# Antibody variants against a reactive intermediate/imine deaminase

The target was a reactive intermediate/imine deaminase from Actinomycetota, possibly a single domain of it.

Target sequence: MAGPYSVVREAGDLVFVSGQLPIDPETGATPEGIEAQTLVALRNLEAAVISAGLTKDDIVKTTVFMTDFAEFPAMNAAYAGFFGEPYPARSAMEVGALAAGAAIEIEAIARRS

Starting antibody Fv, numbered sequentially along each chain: VH: QVQLQESGPGLVKPSETLSLTCTVSGFSIKDSGWHWVRQAPGKGLEWLGVIYVGTPTQYNTPFTSRLTISVDTSKNQFSLKLSSVTAADTAVYYCARSDHYALAHWGQGTLVTVSS VL: EIVLTQSPDFQSVTPKEKVTITCRASQSVIIWLHWYQQKPDQSPKLLIKHVRWLESGIPSRFSGSGSGTDFTLTINSLEAEDAATYYCQQILGGQSTFGQGTKLEIK

Predicted structure:
Amino acid sequence: MAGPYSVVREAGDLVFVSGQLPIDPETGATPEGIEAQTLVALRNLEAAVISAGLTKDDIVKTTVFMTDFAEFPAMNAAYAGFFGEPYPARSAMEVGALAAGAAIEIEAIARRS
Amino acid sequence: QVQLQESGPGLVKPSETLSLTCTVSGFSIKDSGWHWVRQAPGKGLEWLGVIYVGTPTQYNTPFTSRLTISVDTSKNQFSLKLSSVTAADTAVYYCARSDHYALAHWGQGTLVTVSS
Amino acid sequence: EIVLTQSPDFQSVTPKEKVTITCRASQSVIIWLHWYQQKPDQSPKLLIKHVRWLESGIPSRFSGSGSGTDFTLTINSLEAEDAATYYCQQILGGQSTFGQGTKLEIK
Repeated sequence: MAGPYSVVREAGDLVFVSGQLPIDPETGATPEGIEAQTLVALRNLEAAVISAGLTKDDIVKTTVFMTDFAEFPAMNAAYAGFFGEPYPARSAMEVGALAAGAAIEIEAIARRS
Repeated sequence: QVQLQESGPGLVKPSETLSLTCTVSGFSIKDSGWHWVRQAPGKGLEWLGVIYVGTPTQYNTPFTSRLTISVDTSKNQFSLKLSSVTAADTAVYYCARSDHYALAHWGQGTLVTVSS
Repeated sequence: EIVLTQSPDFQSVTPKEKVTITCRASQSVIIWLHWYQQKPDQSPKLLIKHVRWLESGIPSRFSGSGSGTDFTLTINSLEAEDAATYYCQQILGGQSTFGQGTKLEIK
């Protein structure tokens, strides 16, 4: 997916990662269900930080955009299984729509140590 | 330890169907992307397709009319069928497992010769 | 289809040299670019995933860089065992292609 933005942008010791959609690059598909979409979005986020030479443990902040907060508990369960302690700081919010009809999008800030 | 092993006939006649099976050990076939890649003698690598259980199979576009990749979860195997083969389909065929979308584990490869 | 073009096709190299191999994509693959090494009569071996992440067990003399359409594999002090053919690969949108390969030979 190409557009007028960087997937990863460094500024000092901070690494900014653009919002990741739940589109699996290997299959080209957005899976059904919020749990599966959360996992794909998080795996894409992980791949992005890896491309900058970091790991998911370097993520210090996430922002979670969802189209339906009724699904928050199921999203949160998948999210909790992906990260270990200490968790990133997190904002989560309900939005009107996301690109490609996605139910979730996740962006992140990582720190190079 | 994940291991992949290709099996099937090493010789196939023109116009027939090339059929290979990849047997997977050390990892559940349900939990990854499983790829077929081939390499004609003296040539580079050519991606054929990928299957992830529960998703539509993806094929390299020129092969969509001739190629089927399928999975048998009860045997922890996935397979390749390439119909209407010609001498151009002579190659070493590899199965591979993706990890973080890269092909981290490869079988040893099996040469399939298409000849009369 | 995304075409990956590697440069050079061949290079004769001396041990301890720094070697650079490039991979150019016909359109952006963003970060979905991987590098493989293949020695004669062997299966390909993953070296680097997601542009710069060294696979476990790969020597630190290998590194990757780039983004978008232009990517580089670097070997910072070539060893004789590095004589092999190197391939870049992209996976995007349910399709994948490999570069045509770069063969390194030891002088």

All structures and binding outcomes here were estimated by computation, and none was measured.

## The heavy chain at the target's D24–T27 loop

Candidate 1 carried heavy-chain Y52K, replacing a CDR-H2 tyrosine that only grazed target T27 and R43. The predicted verdict on binding was a large improvement, and this became the reference. The lysine formed salt bridges with target D24 and E26 and lay against T27. Its positive charge probably suited this acidic loop much better than a neutral ring.

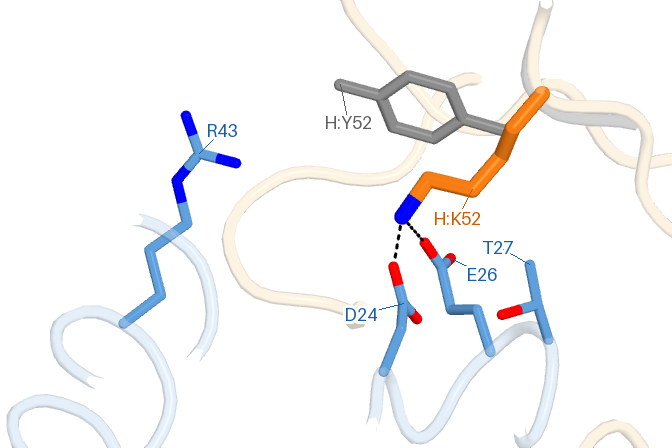
Heavy-chain Y52K near target D24, E26, T27 and R43, with the old side chain gray, the new one orange and target residues blue. Each close-up shows one of several predicted models, with close polar atoms joined by dashes; the text goes by what most predictions agree on, which may be fewer bonds.

Candidate 2 made heavy-chain Y101M in CDR-H3, where tyrosine rested on target P25 and E26 and hydrogen-bonded to N44. Per the model, the change greatly impaired recognition, and it was dropped. Methionine kept only the P25 contact, suggesting that the broad ring and its hydrogen bond mattered.

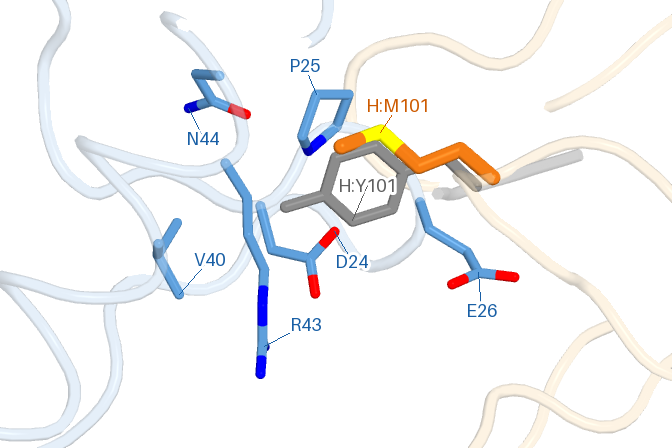
Heavy-chain Y101M beside target P25, E26, R43 and N44.

## Both chains around the loop and the R43–A52 helix

Candidate 3 paired heavy-chain K52Y with light-chain W32L. The lysine had bridged target D24 and E26, while the CDR-L1 tryptophan had touched P25, N44 and A47. Taken together, the changes appeared to strongly disfavor predicted binding and were discarded. The complex could not be modelled reliably. Undoing the first change could itself explain a large loss, leaving the leucine's share unknown.

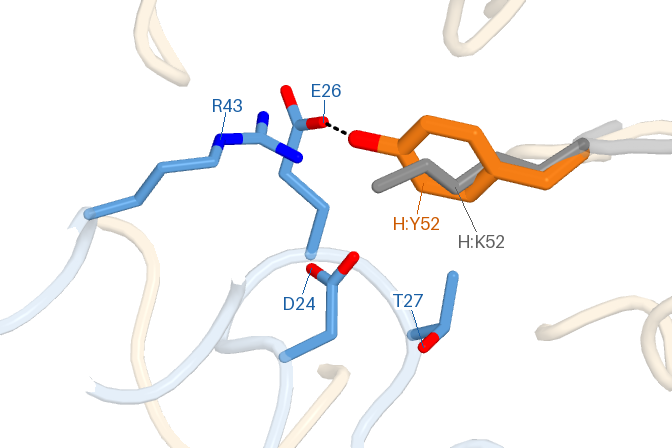
Heavy-chain K52Y with target D24, E26, T27 and R43.

Candidate 4 combined light-chain W32L and W53F. W32 had spanned the target's loop and helix, and W53, in CDR-L2, had covered target I50, L54 and T55. Following these changes, computed binding was sharply reduced, so the reference stood. Leucine reached only P25 and phenylalanine only I50, while light-chain I30 and I31 also lost contacts. A loosened CDR-L1 was a plausible cause, though neither change was tested alone.

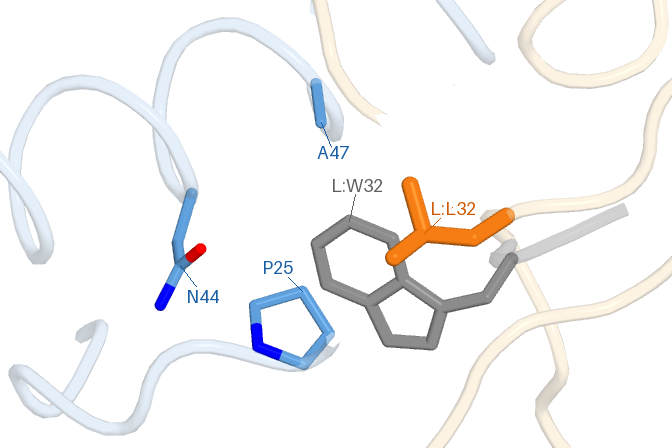
Light-chain W32L facing target P25, N44 and A47.

Candidate 5 introduced light-chain G93K in CDR-L3, where glycine shared a backbone-to-backbone hydrogen bond with target P25. The modelled verdict was steady binding, and glycine stayed. Lysine preserved the bond and added a contact with target M1, which, at a probably mobile chain end, may have been worth little.

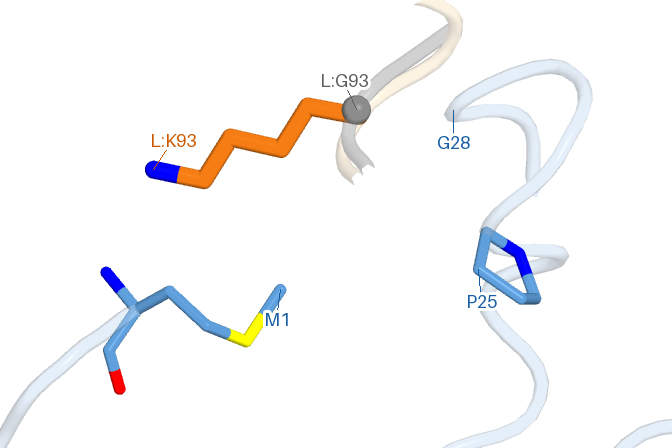
Light-chain G93K near target M1, P25 and G28.

Candidate 6 carried light-chain W53A, removing the ring that lay across target I50, L54 and T55. By the model's estimate, recognition was enhanced, and this became the reference. Alanine retained only I50, which light-chain framework residue K49 now touched too. The smaller side chain may have let its neighbors settle against the helix.

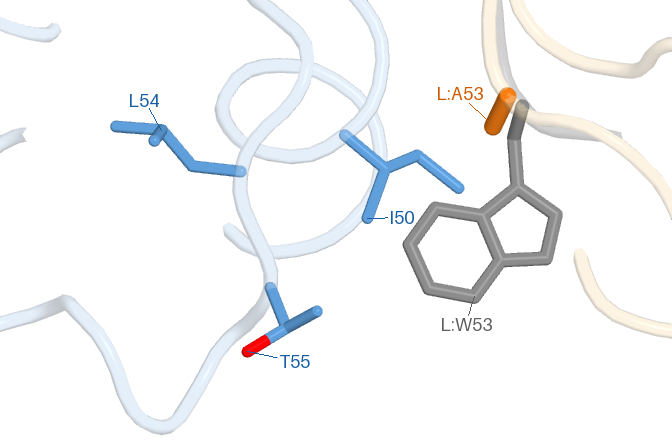
Light-chain W53A beside target I50, L54 and T55.

Candidate 7 made light-chain I91Y, at a CDR-L3 position resting against target E26. Taken on its own, the change appeared to disfavor predicted binding and was not kept. Tyrosine still met E26, but the backbone bond between light-chain G93 and target P25 disappeared. The bulky, rigid ring probably nudged the two loops apart.

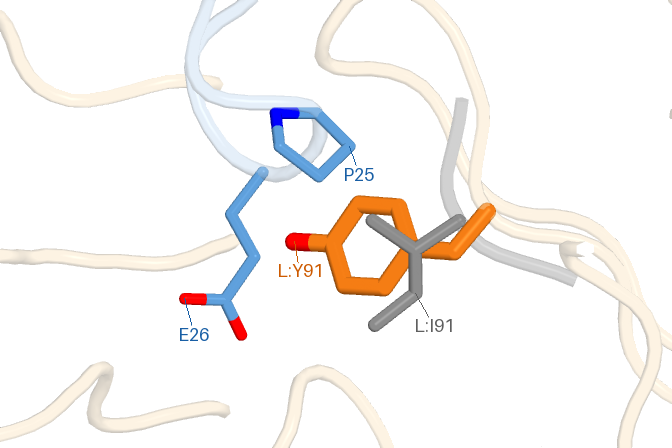
Light-chain I91Y next to target P25 and E26.

Candidate 8 joined heavy-chain K52N and Y101N. Lysine had paired with target D24 and E26, and tyrosine had contacted P25, E26, R43 and N44. With both changes, expected binding fell steeply, and the reference was retained. N52 offered a hydrogen bond to E26 in place of the salt bridges, while N101 merely brushed P25 and E26. Lost charge and lost aromatic surface could both have contributed.

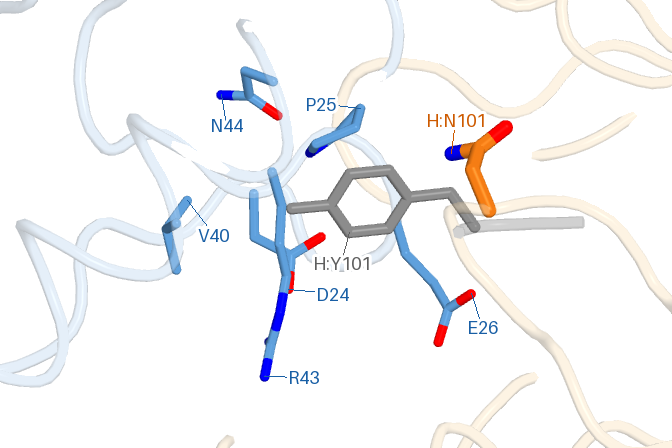
Heavy-chain Y101N among target P25, E26, R43 and N44.

Candidate 9 introduced heavy-chain H100L in CDR-H3, where histidine touched and hydrogen-bonded to target E46. The computed verdict was improved binding, making this the reference. Leucine gave up the bond and lay along target R43, E46 and A47. Nonpolar packing along the helix was probably worth more than a polar contact that competed with water.

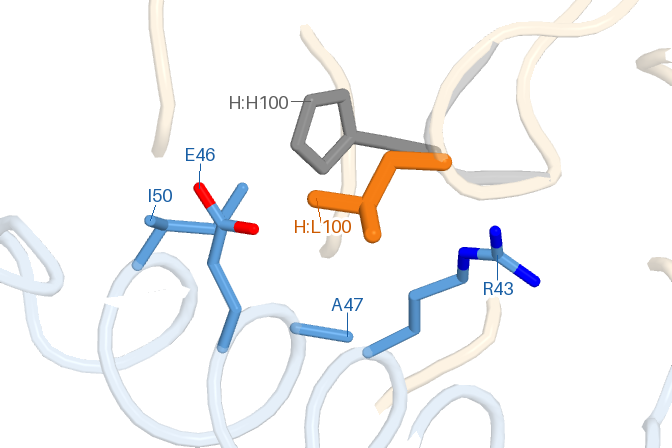
Heavy-chain H100L against target R43, E46, A47 and I50.

## CDR-L1 and CDR-L3 at the target's N-terminus and loop

Candidate 10 carried light-chain I30E, replacing a CDR-L1 isoleucine in contact with target V7. Per the model, recognition was probably left intact, and the reference stood. Glutamate touched target A2 as well as V7, while light-chain I31 gained V7 and lost A48. The position seemed exposed enough to accept a charge.

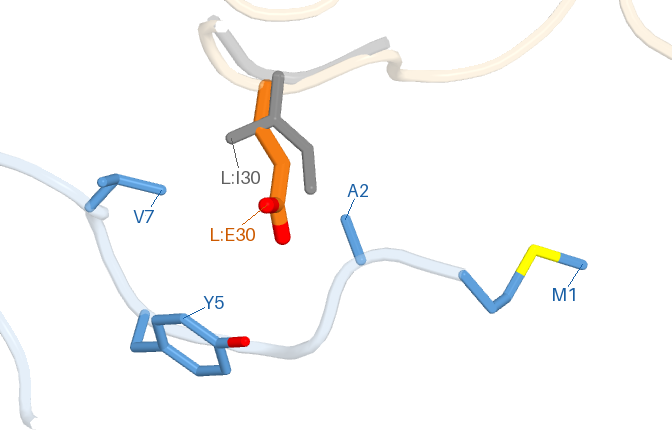
Light-chain I30E near target M1, A2, Y5 and V7.

Candidate 11 made light-chain I91V, shortening the side chain that met target E26. In isolation, the change appeared neutral for predicted binding and was not carried forward. Valine kept the contact, so isoleucine's extra carbon seemed dispensable.

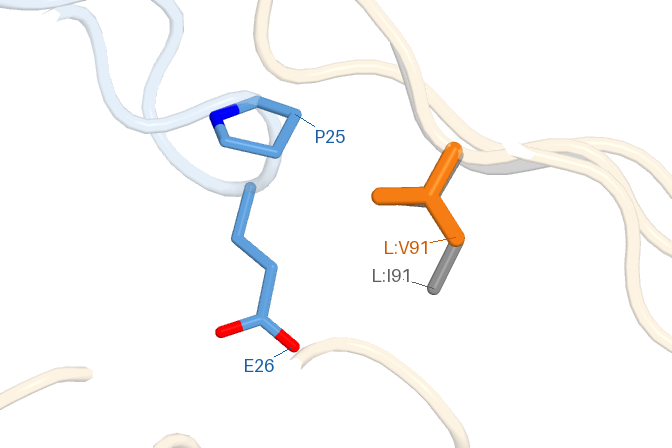
Light-chain I91V beside target P25 and E26.

Candidate 12 tried light-chain I91M at the same contact with target E26. Following this change, modelled binding was essentially unaltered, and isoleucine remained. Methionine reached target P25 as well as E26, while heavy-chain K52 lost touch with T27. A flexible chain apparently fitted where tyrosine's ring had not, without adding any net benefit.

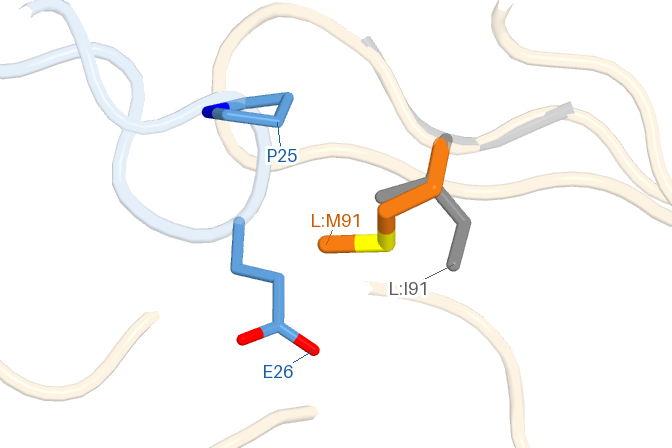
Light-chain I91M with target P25 and E26.

Candidate 13 combined light-chain W32T and G94Q. Tryptophan had contacted target P25, N44 and A47, and the CDR-L3 glycine had made a backbone hydrogen bond with P25. The predicted verdict was weaker binding, and both changes were dropped. Threonine found no stable contact, and glutamine touched target T27 and G28 but lost the backbone bond. A salt bridge from light-chain R52 to target E10 also vanished. Any of these losses could have contributed.

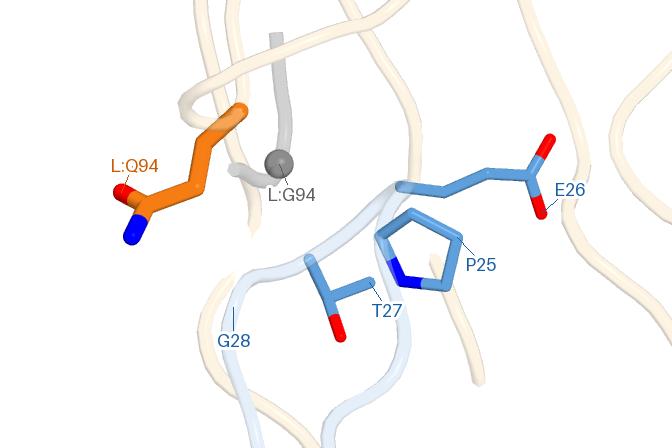
Light-chain G94Q along target P25, E26, T27 and G28.

## CDR-L1 and CDR-L2 around target I50 and S51

Candidate 14 paired light-chain I31F with A53G. Isoleucine had sat on target A47, A48 and S51, and alanine on I50. According to the model, the pair enhanced recognition, and it became the reference. Phenylalanine kept the helix contacts and extended to target V7 and V8, while glycine hardly reached I50. Light-chain R52 shifted its hydrogen bond from the backbone of target A52 to that of S51. The ring may have filled a nonpolar gap between helix and strand, but its effect could not be separated from glycine's.

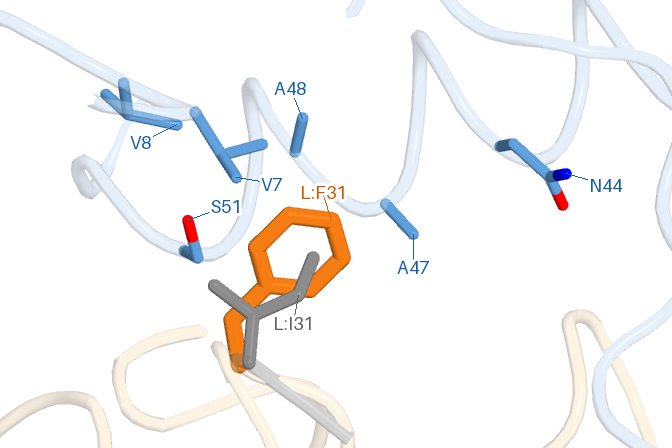
Light-chain I31F among target V7, V8, A47, A48 and S51.

Candidate 15 made light-chain R52K in CDR-L2, where arginine lay over target S51, A52 and G53 and bonded to the S51 backbone. On its own, the change appeared neutral for computed binding, and arginine stayed. Lysine kept the packing without the hydrogen bond, suggesting that the bond contributed little.

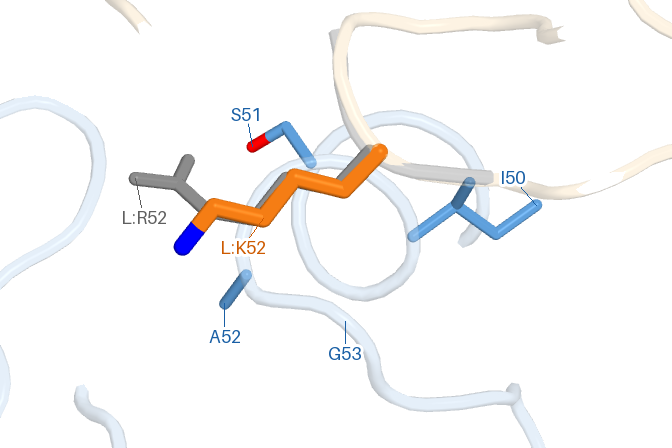
Light-chain R52K near target I50, S51, A52 and G53.

## The whole interface

Candidate 14 was the best overall, with predicted binding far better than the start's. It carried heavy-chain Y52K and H100L, light-chain I31F, and glycine in place of light-chain W53, reached by way of alanine.

Final sequence: VH: QVQLQESGPGLVKPSETLSLTCTVSGFSIKDSGWHWVRQAPGKGLEWLGVIKVGTPTQYNTPFTSRLTISVDTSKNQFSLKLSSVTAADTAVYYCARSDLYALAHWGQGTLVTVSS VL: EIVLTQSPDFQSVTPKEKVTITCRASQSVIFWLHWYQQKPDQSPKLLIKHVRGLESGIPSRFSGSGSGTDFTLTINSLEAEDAATYYCQQILGGQSTFGQGTKLEIK

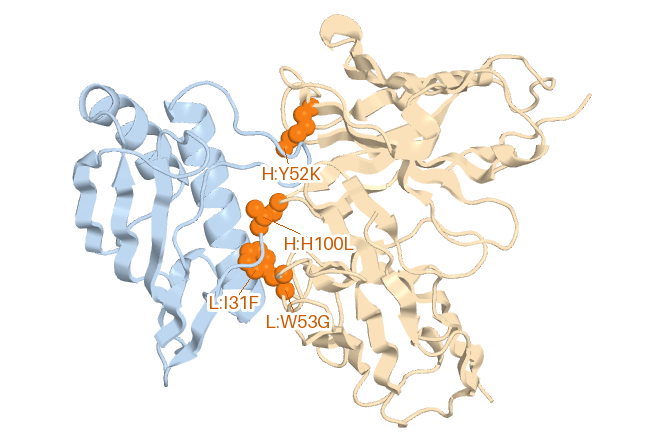
The final complex, with the target pale blue, the antibody pale orange and side chains that differ from the start as orange spheres.

At the target's acidic loop, the predictions favored a positive charge at heavy-chain 52, pairing with D24 and E26. Heavy-chain H35 and S98 also hydrogen-bonded to E26, but were never varied. Between loop and helix, the preference was for tyrosine at heavy-chain 101 and probably tryptophan at light-chain 32, although the latter was only replaced alongside other changes. Along the helix, the predictions favored nonpolar leucine at heavy-chain 100, a small residue at light-chain 53 and, in combination with glycine there, phenylalanine at light-chain 31.

Light-chain 30, 52 and 93 each tolerated the one alternative tried, and light-chain 91 accepted isoleucine, valine or methionine. The predictions argued against putting a bulky ring at light-chain 91, removing the charge at heavy-chain 52, or shrinking the aromatic residues around target P25. They also favored designs that kept the CDR-L3 backbone bonds to that proline.